The surface covered by the binder was a mostly helical patch on an esterase from a Flavobacteriales bacterium, where several lysines and an aspartate lay alongside isoleucine, methionine and aromatic side chains. The binder was an antibody Fv. All structures and binding effects described here were computed, and none was measured.

Target sequence: MRVKLKIPNFFHFETLMKVRVTDLNYGQHMGNDVFLSFAHESRVRYFKTIQMTERNFFGCPLIMVDSIVKYKSQAFLGDEIRIKISVVNCTSHGFQLFYLLKNNQTQIDVAYIQTSMVFYNYDNEKIMPFPKKFKDYLKIKN

Starting Fv: VH: QVQLQQPGAELVQPGTSVRLSCKASGYTFTSFDIHWVKQRPGQGLEWIGEIDPENGETNYNEKFKTKATLTVDKSSSTAYMQLSSLTSEDSAVYYCTRGSEEIVAFAYWGQGTLVTVSA VL: DIQMTQSPASLSASVGETVTITCRASGNRDSKVAWYQQKQGKSPQLLVYNSDKLEDGVPSRFSGSESGTQYSLKINSLQPEDFGSYYCQHVFPFSTTFGSGTKLELK

Co-folded model of the target and the binder:
Amino acid sequence: MRVKLKIPNFFHFETLMKVRVTDLNYGQHMGNDVFLSFAHESRVRYFKTIQMTERNFFGCPLIMVDSIVKYKSQAFLGDEIRIKISVVNCTSHGFQLFYLLKNNQTQIDVAYIQTSMVFYNYDNEKIMPFPKKFKDYLKIKN
Amino acid sequence: QVQLQQPGAELVQPGTSVRLSCKASGYTFTSFDIHWVKQRPGQGLEWIGEIDPENGETNYNEKFKTKATLTVDKSSSTAYMQLSSLTSEDSAVYYCTRGSEEIVAFAYWGQGTLVTVSA
Amino acid sequence: DIQMTQSPASLSASVGETVTITCRASGNRDSKVAWYQQKQGKSPQLLVYNSDKLEDGVPSRFSGSESGTQYSLKINSLQPEDFGSYYCQHVFPFSTTFGSGTKLELK
């Protein structure tokens, strides 16, 4: 079964990351597992720009509960990858992040990534409601 | 129609406390945060803080953290701000205000309460 | 915390002129600005939210814009009722800051 991901019309954040020697597999291209590492780094960078962390996101910790990676093209040593992030598919307890990975020089899409994020309280081990302050942030940004 | 009703004036003595009221009508009181804003005569606007009427949670401007205490009474749809240890620096107009369903900025304002701290 | 530097502090202009008031944010928090008009003795009134959106009932001669950390309110063809004070506001959840204000006076 092939997963289809819809590319959003709007992106909240972007950053650049280079493919390093340690990111390569035996075939001399970016390893499949490294895409999630790029996504993780990029969302931490995004959260930092709005003075948030994964441990405190608008007053509540976040956990990642699933991810989807759709590979579009290979990336090689020294390629500059532009990563664009959008907040999508908000629910009563979470949201998804969409990541567009594009080769910055060729403009070819490299991958689409989507991670599901859920608000979580580590102290009582409960899923928490979507924070009102995050709703307000999205009203401002959209 | 949304209204935030405030008393027009309060005359108070230095060193005392005062509690300012903001009575909301025309909407579901617990659905919107209430913000408070200070304006000294001839001066600009200063944000004091906000309160969530649903759960009583507050956020304060650090400058006002020991001066102001925000509370609500859900049963009367009224927000309150207590100002403590009053000095002449506290003489100002104090507004309550809120956003709207689609606007986070302050779309609705009370008429303001003029607090005068007399010597 | 974000500081808002508003300029000019005062401005004299004639009816029919076009004026621009500016605010500069001290940092890039990826946030939006609101603009308010205040007549003497009255509560502030929202003119612009999200940097460039007009509040309902505000005349189309008002417009807002943003570029980087700089935000502008433009008033085309000033009318007599436009004289008063103007404030920008940095709008972000958990915190907000007003600019120092601009007094717009009839020349």

Binder residues carry a VH or VL label and are numbered sequentially along each chain. At the start, VH Asp33, Glu50 and Asp52 formed salt bridges with the target's Lys132 and Lys133 pair. VL Phe92, Pro93 and Phe94 covered the hydrophobic area around target Met52, Phe58 and Tyr137, while VH Val104 rested against target Asp136, Lys139 and Ile140.

Step 1 put aspartate in place of VH Glu102, which had no steady target contact, and arginine in place of VL Lys32, which leaned on target Ile140. With both in the sequence, predicted affinity was higher, and this variant became the parent sequence. VL Arg32 kept the packing and hydrogen-bonded to the backbone of target Ile140 and Lys141, despite the latter's like charge. VH Asp102 only grazed target Lys139. VL Asp30 also gained contacts with target Ile50 and Tyr137, and VL Asn50 with Ile140. Arginine's broad hydrogen-bonding group plausibly helped, although neither replacement was tested alone.

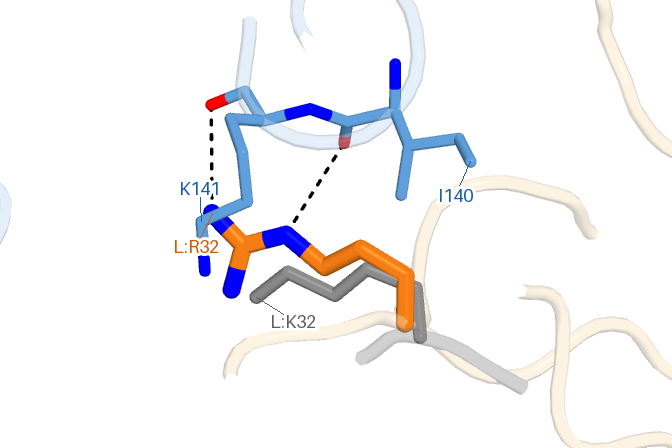
Arginine in place of VL Lys32 beside target Ile140 and Lys141, with the old side chain gray, the new one orange and target residues blue. Each close-up shows one of several predicted models, with close polar atoms joined by dashes; some don't hold up in repeat predictions, and the text doesn't count them.

Step 2 tried isoleucine in place of VL Ser31, which brushed target Ile140 and Lys141, and proline in place of VL Val91, which packed against Ile140. The predicted binding outlook was strongly negative, and the parent sequence stayed. The Fv could not be placed reliably on the target. Proline restricts the backbone and may have distorted CDR-L3, but the two effects could not be separated.

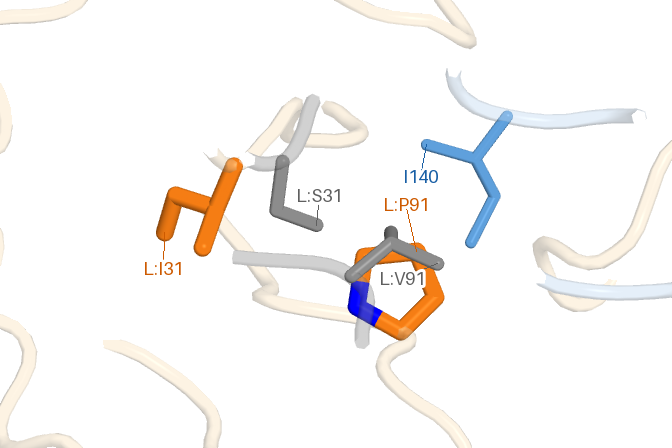
Proline in place of VL Val91 and isoleucine in place of VL Ser31, near target Ile140.

Step 3 again put isoleucine in place of VL Ser31, now with serine in place of VH Gly99, which had no stable contact. In modelled binding, this was a large setback from the parent sequence. No dependable complex emerged. The shared isoleucine was one suspect in this background, though losing glycine's flexibility could also have altered CDR-H3.

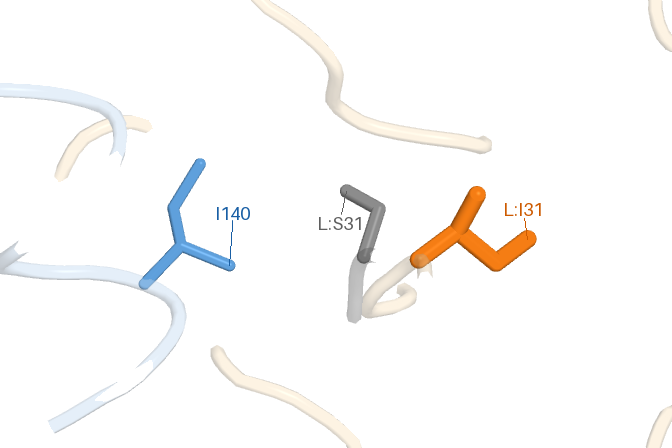
Isoleucine in place of VL Ser31, near target Ile140.

Step 4 made a single replacement, isoleucine in place of VL Arg29, which hydrogen-bonded to target Gln51. Once it was made, the computed interaction was severely undermined. The binding arrangement became uncertain. This parent sequence may have depended on the hydrogen bond, or on the CDR-L1 shape that arginine supported.

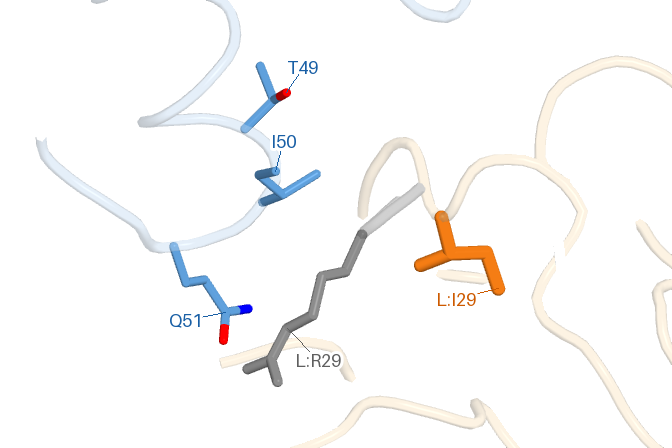
Isoleucine in place of VL Arg29, with target Thr49, Ile50 and Gln51.

Step 5 put tryptophan in place of both VH Glu50, a salt-bridge partner of target Lys133, and VH Val104, which sat against target Asp136, Lys139 and Ile140. Judged against the parent sequence, the pair conferred diminished predicted binding. The Fv settled differently, with VH Trp50 on target Lys6 and VH Trp104 on target Asn9 and Phe10. The large rings probably fitted the original site poorly, and a charge pair was lost as well.

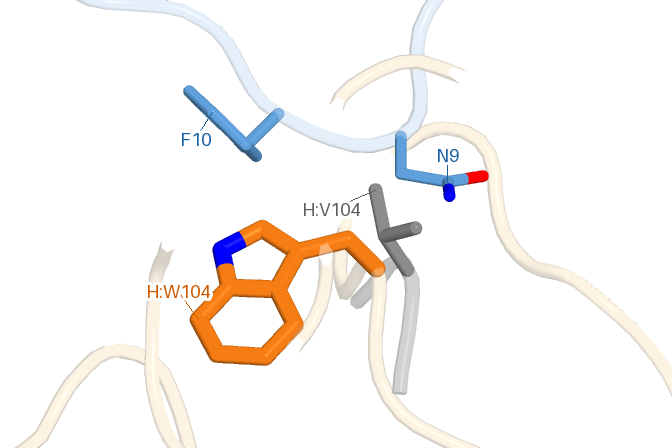
Tryptophan in place of VH Val104 by target Asn9 and Phe10, with the old binder laid onto the new pose.

Step 6 introduced valine in place of both VL Asp30 and VL Ser31. The aspartate had touched target Ile50, hydrogen-bonded to Tyr137 and formed a salt bridge with Lys141, whereas the serine made only glancing contact. The variant's expected affinity sank below that of the parent sequence. VL Val30 scarcely reached target Lys141, and VL Val31 held no contact. Valine's side chain offers neither charge nor hydrogen bonds, which likely mattered while the aspartate was so well engaged.

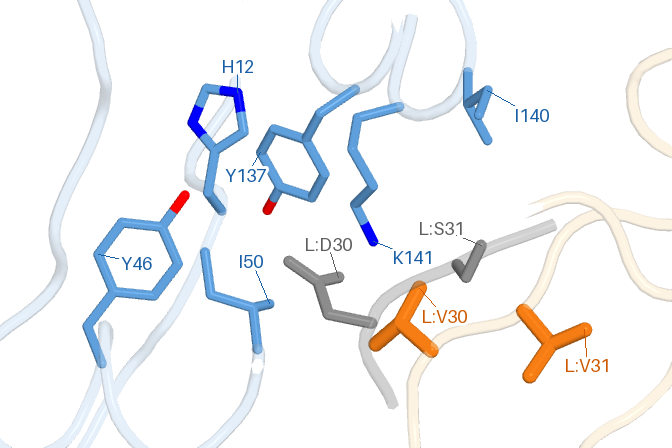
Valines in place of VL Asp30 and Ser31, with target residues including Ile50, Tyr137, Ile140 and Lys141.

Step 7 combined threonine in place of VL Arg29, the partner of target Gln51, with tyrosine in place of VL Ser31, at the edge of target Ile140 and Lys141. With these in the sequence, predicted affinity was far lower. There was no trustworthy structure to inspect. Threonine may have been too short to keep the hydrogen bond, or tyrosine too bulky for the loop.

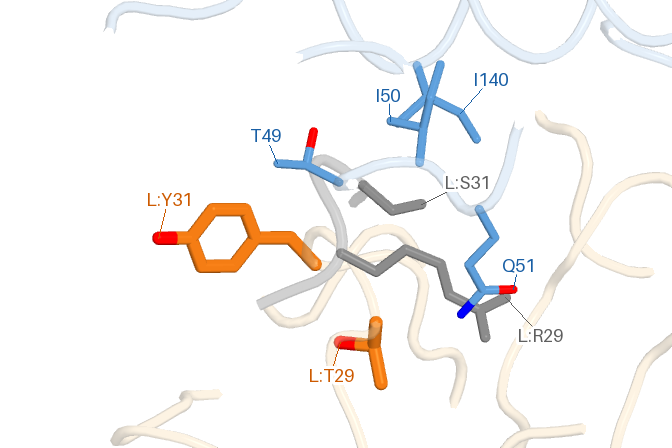
Threonine in place of VL Arg29 and tyrosine in place of VL Ser31, with target Thr49, Ile50, Gln51 and Ile140.

Step 8 put glutamate in place of VL Asp30, which contacted target Ile50, Tyr137 and Lys141, and tyrosine in place of VL Phe94, which lay against target Met52, Phe58 and Lys133. The computed binding outlook was sharply negative. Although both replacements were conservative, the Fv found no convincing position. An extra methylene could have misplaced the carboxylate, or a hydroxyl could have been costly to bury among hydrophobic side chains.

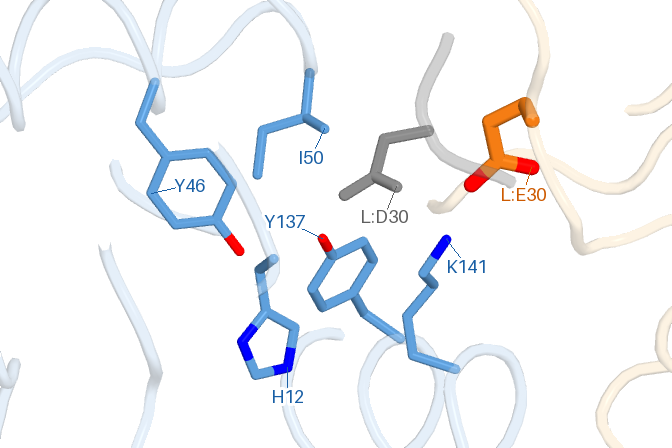
Glutamate in place of VL Asp30 near target Ile50, Tyr137 and Lys141, with the variant laid onto the earlier design's pose.

Step 9 tested asparagine in place of VL Arg29, which bonded to target Gln51, and tryptophan in place of VL Phe94, which covered target Met52, Phe58 and Lys133. For predicted binding, this was a major loss relative to the parent sequence. New contacts could not be assigned. The indole may have been too large, but the arginine was also removed, so neither replacement could be singled out.

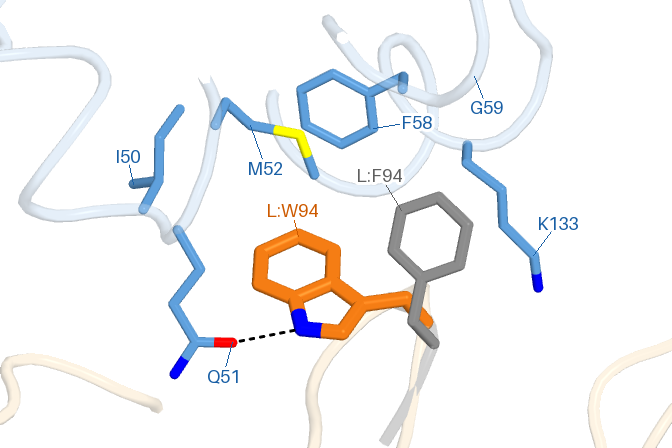
Tryptophan in place of VL Phe94, with target residues including Met52, Phe58 and Lys133.

Step 10 brought aspartate in place of VH Ser100, threonine in place of VL Asn28 and leucine in place of VL Phe92. The first two had skimmed target Lys139 and Thr49, respectively, and the phenylalanine had packed against target Ile50 and Tyr137. Once these were made, the modelled interaction was greatly weakened. No reliable complex was available to explain it, although losing the aromatic ring was a reasonable suspicion.

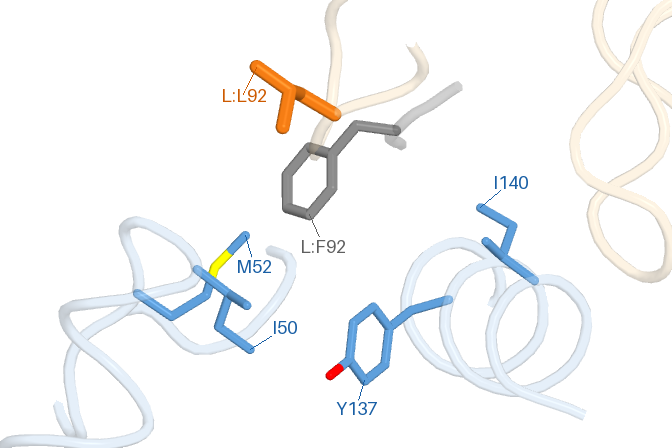
Leucine in place of VL Phe92 near target Ile50, Met52, Tyr137 and Ile140, with the variant laid onto the earlier design's pose.

Step 11 put tyrosine in place of VL Thr96, which had no steady contact with the target. Judged against the parent sequence, it conferred improved predicted binding and was carried forward. VL Tyr96 hydrogen-bonded to target Lys133, suggesting that its longer side chain delivered a hydroxyl where threonine could not. Elsewhere, VL Asp30 exchanged its contacts with target Ile50 and Tyr137 for a backbone hydrogen bond to Lys141, and VL Val91 came off target Ile140.

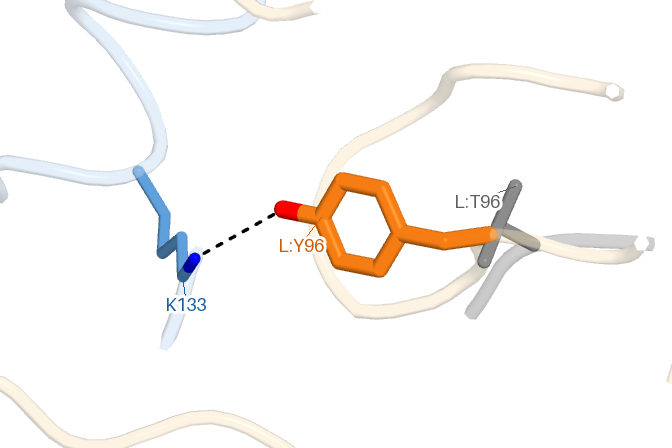
Tyrosine in place of VL Thr96, beside target Lys133.

Step 12 used isoleucine in place of VH Asp33 and serine in place of both VL Asn50 and VL Phe92. The aspartate had paired with target Lys132 and Lys133, the asparagine had bonded to the backbone of target Lys139 and Ile140, and the phenylalanine had rested on target Ile50 and Tyr137. Expected affinity fell below that of the new parent sequence. VH Ile33 still touched both lysines but could not balance their charge, and the serines made little or no contact. A new salt bridge from VH Glu54 to target Lys132 apparently did not make up for these losses.

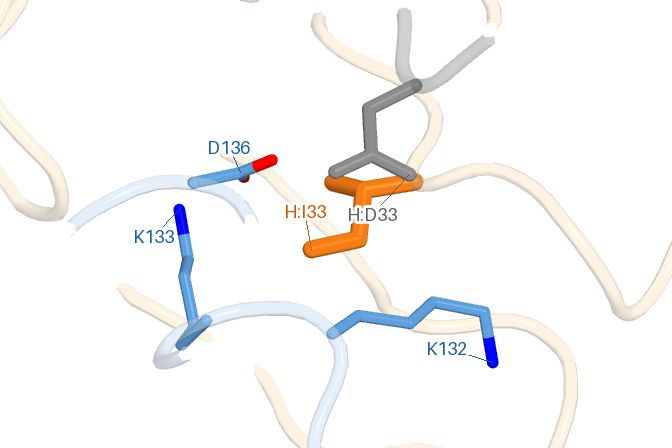
Isoleucine in place of VH Asp33, with target Lys132, Lys133 and Asp136.

Step 13 put valine in place of VL Asp30, now limited to its backbone hydrogen bond to target Lys141, and isoleucine in place of VL Ser31, now without steady contact. Predicted affinity was about unchanged, and the parent sequence was retained. Neither new residue engaged the target. Both had appeared in poorer variants earlier, so this part of CDR-L1 had perhaps become more tolerant after VL Tyr96 arrived, though the accompanying replacements also differed.

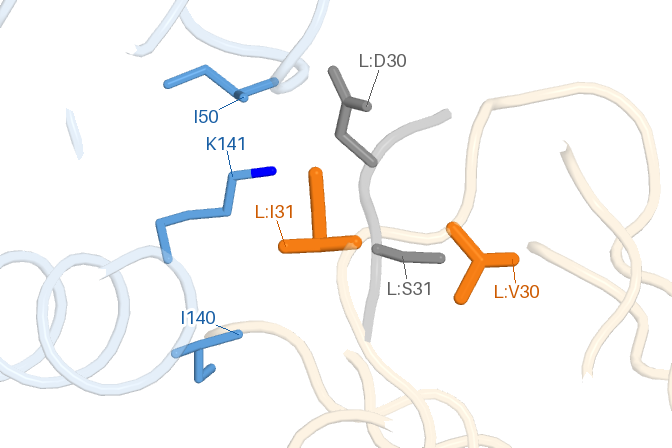
Valine in place of VL Asp30 and isoleucine in place of VL Ser31 near target Ile50, Ile140 and Lys141, with the old binder laid onto the new pose.

Step 14 combined isoleucine in place of VL Arg29, valine in place of VL Asp30 and alanine in place of VL Glu55. Of these, only the aspartate had a steady contact in the parent sequence, its backbone bond to target Lys141. The predicted binding outlook was positive, and all three were kept. VL Ile29 packed against target Gln51, VL Val30 grazed Lys141, and VL Ala55 made no lasting contact. VL Arg32 regained a bond to the backbone of target Lys141, and VL Val91 returned to Ile140. Unlike in step 4, VL Arg29 had no target hydrogen bond to lose, which may explain why isoleucine was now tolerated. The gain could not be assigned to any one replacement.

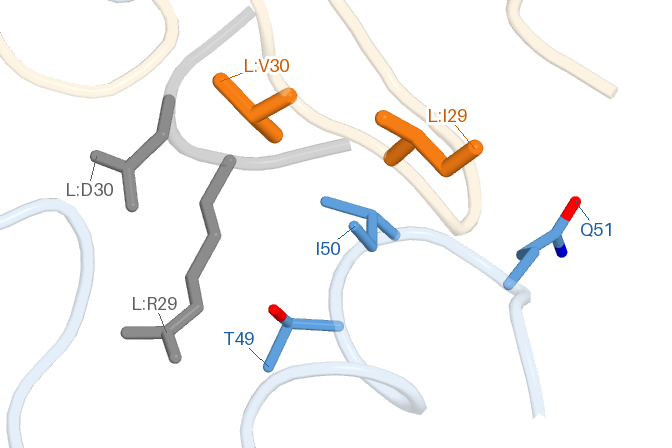
Isoleucine in place of VL Arg29 and valine in place of VL Asp30 near target Thr49, Ile50 and Gln51, with the old binder laid onto the new pose.

The step 14 variant was the best overall, carrying VH Asp102 and VL Ile29, Val30, Arg32, Ala55 and Tyr96. Its predicted binding was far better than at the start, with moderate confidence in the modelled interface.

Final Fv: VH: QVQLQQPGAELVQPGTSVRLSCKASGYTFTSFDIHWVKQRPGQGLEWIGEIDPENGETNYNEKFKTKATLTVDKSSSTAYMQLSSLTSEDSAVYYCTRGSEDIVAFAYWGQGTLVTVSA VL: DIQMTQSPASLSASVGETVTITCRASGNIVSRVAWYQQKQGKSPQLLVYNSDKLADGVPSRFSGSESGTQYSLKINSLQPEDFGSYYCQHVFPFSYTFGSGTKLELK

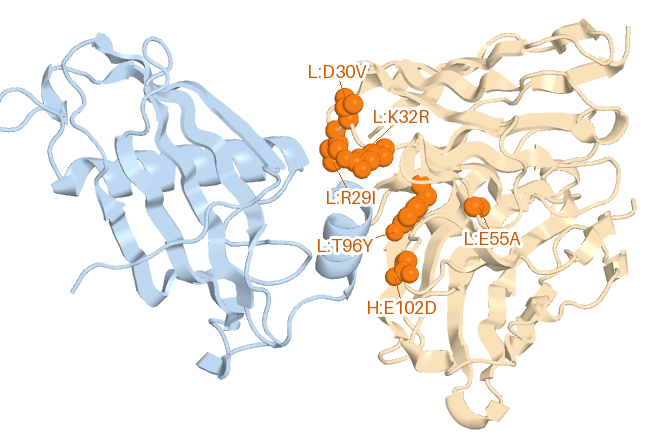
The whole final complex, with the target pale blue, the binder pale orange and side chains that differ from the start as orange spheres.

Taken together, the predictions favored acidic side chains at VH 33, 50 and 52 facing target Lys132 and Lys133, joined by tyrosine at VL 96. They favored keeping VL Phe92, Pro93 and Phe94 on the hydrophobic patch, compact valines at VH 104 and VL 91 against target Ile140, and hydrogen-bond donors, VL Arg32 and Asn50, along the target backbone from Lys139 to Lys141. Variants that added bulky rings at VH 50 and 104, removed salt bridges to the lysine pair or altered the CDR-L3 phenylalanines fared worse, though each carried several replacements. Preferences at VL 29 to 31 depended on context: hydrophobic residues were disfavored while the loop's side chains held polar contacts with the target, and were accepted once those contacts had lapsed.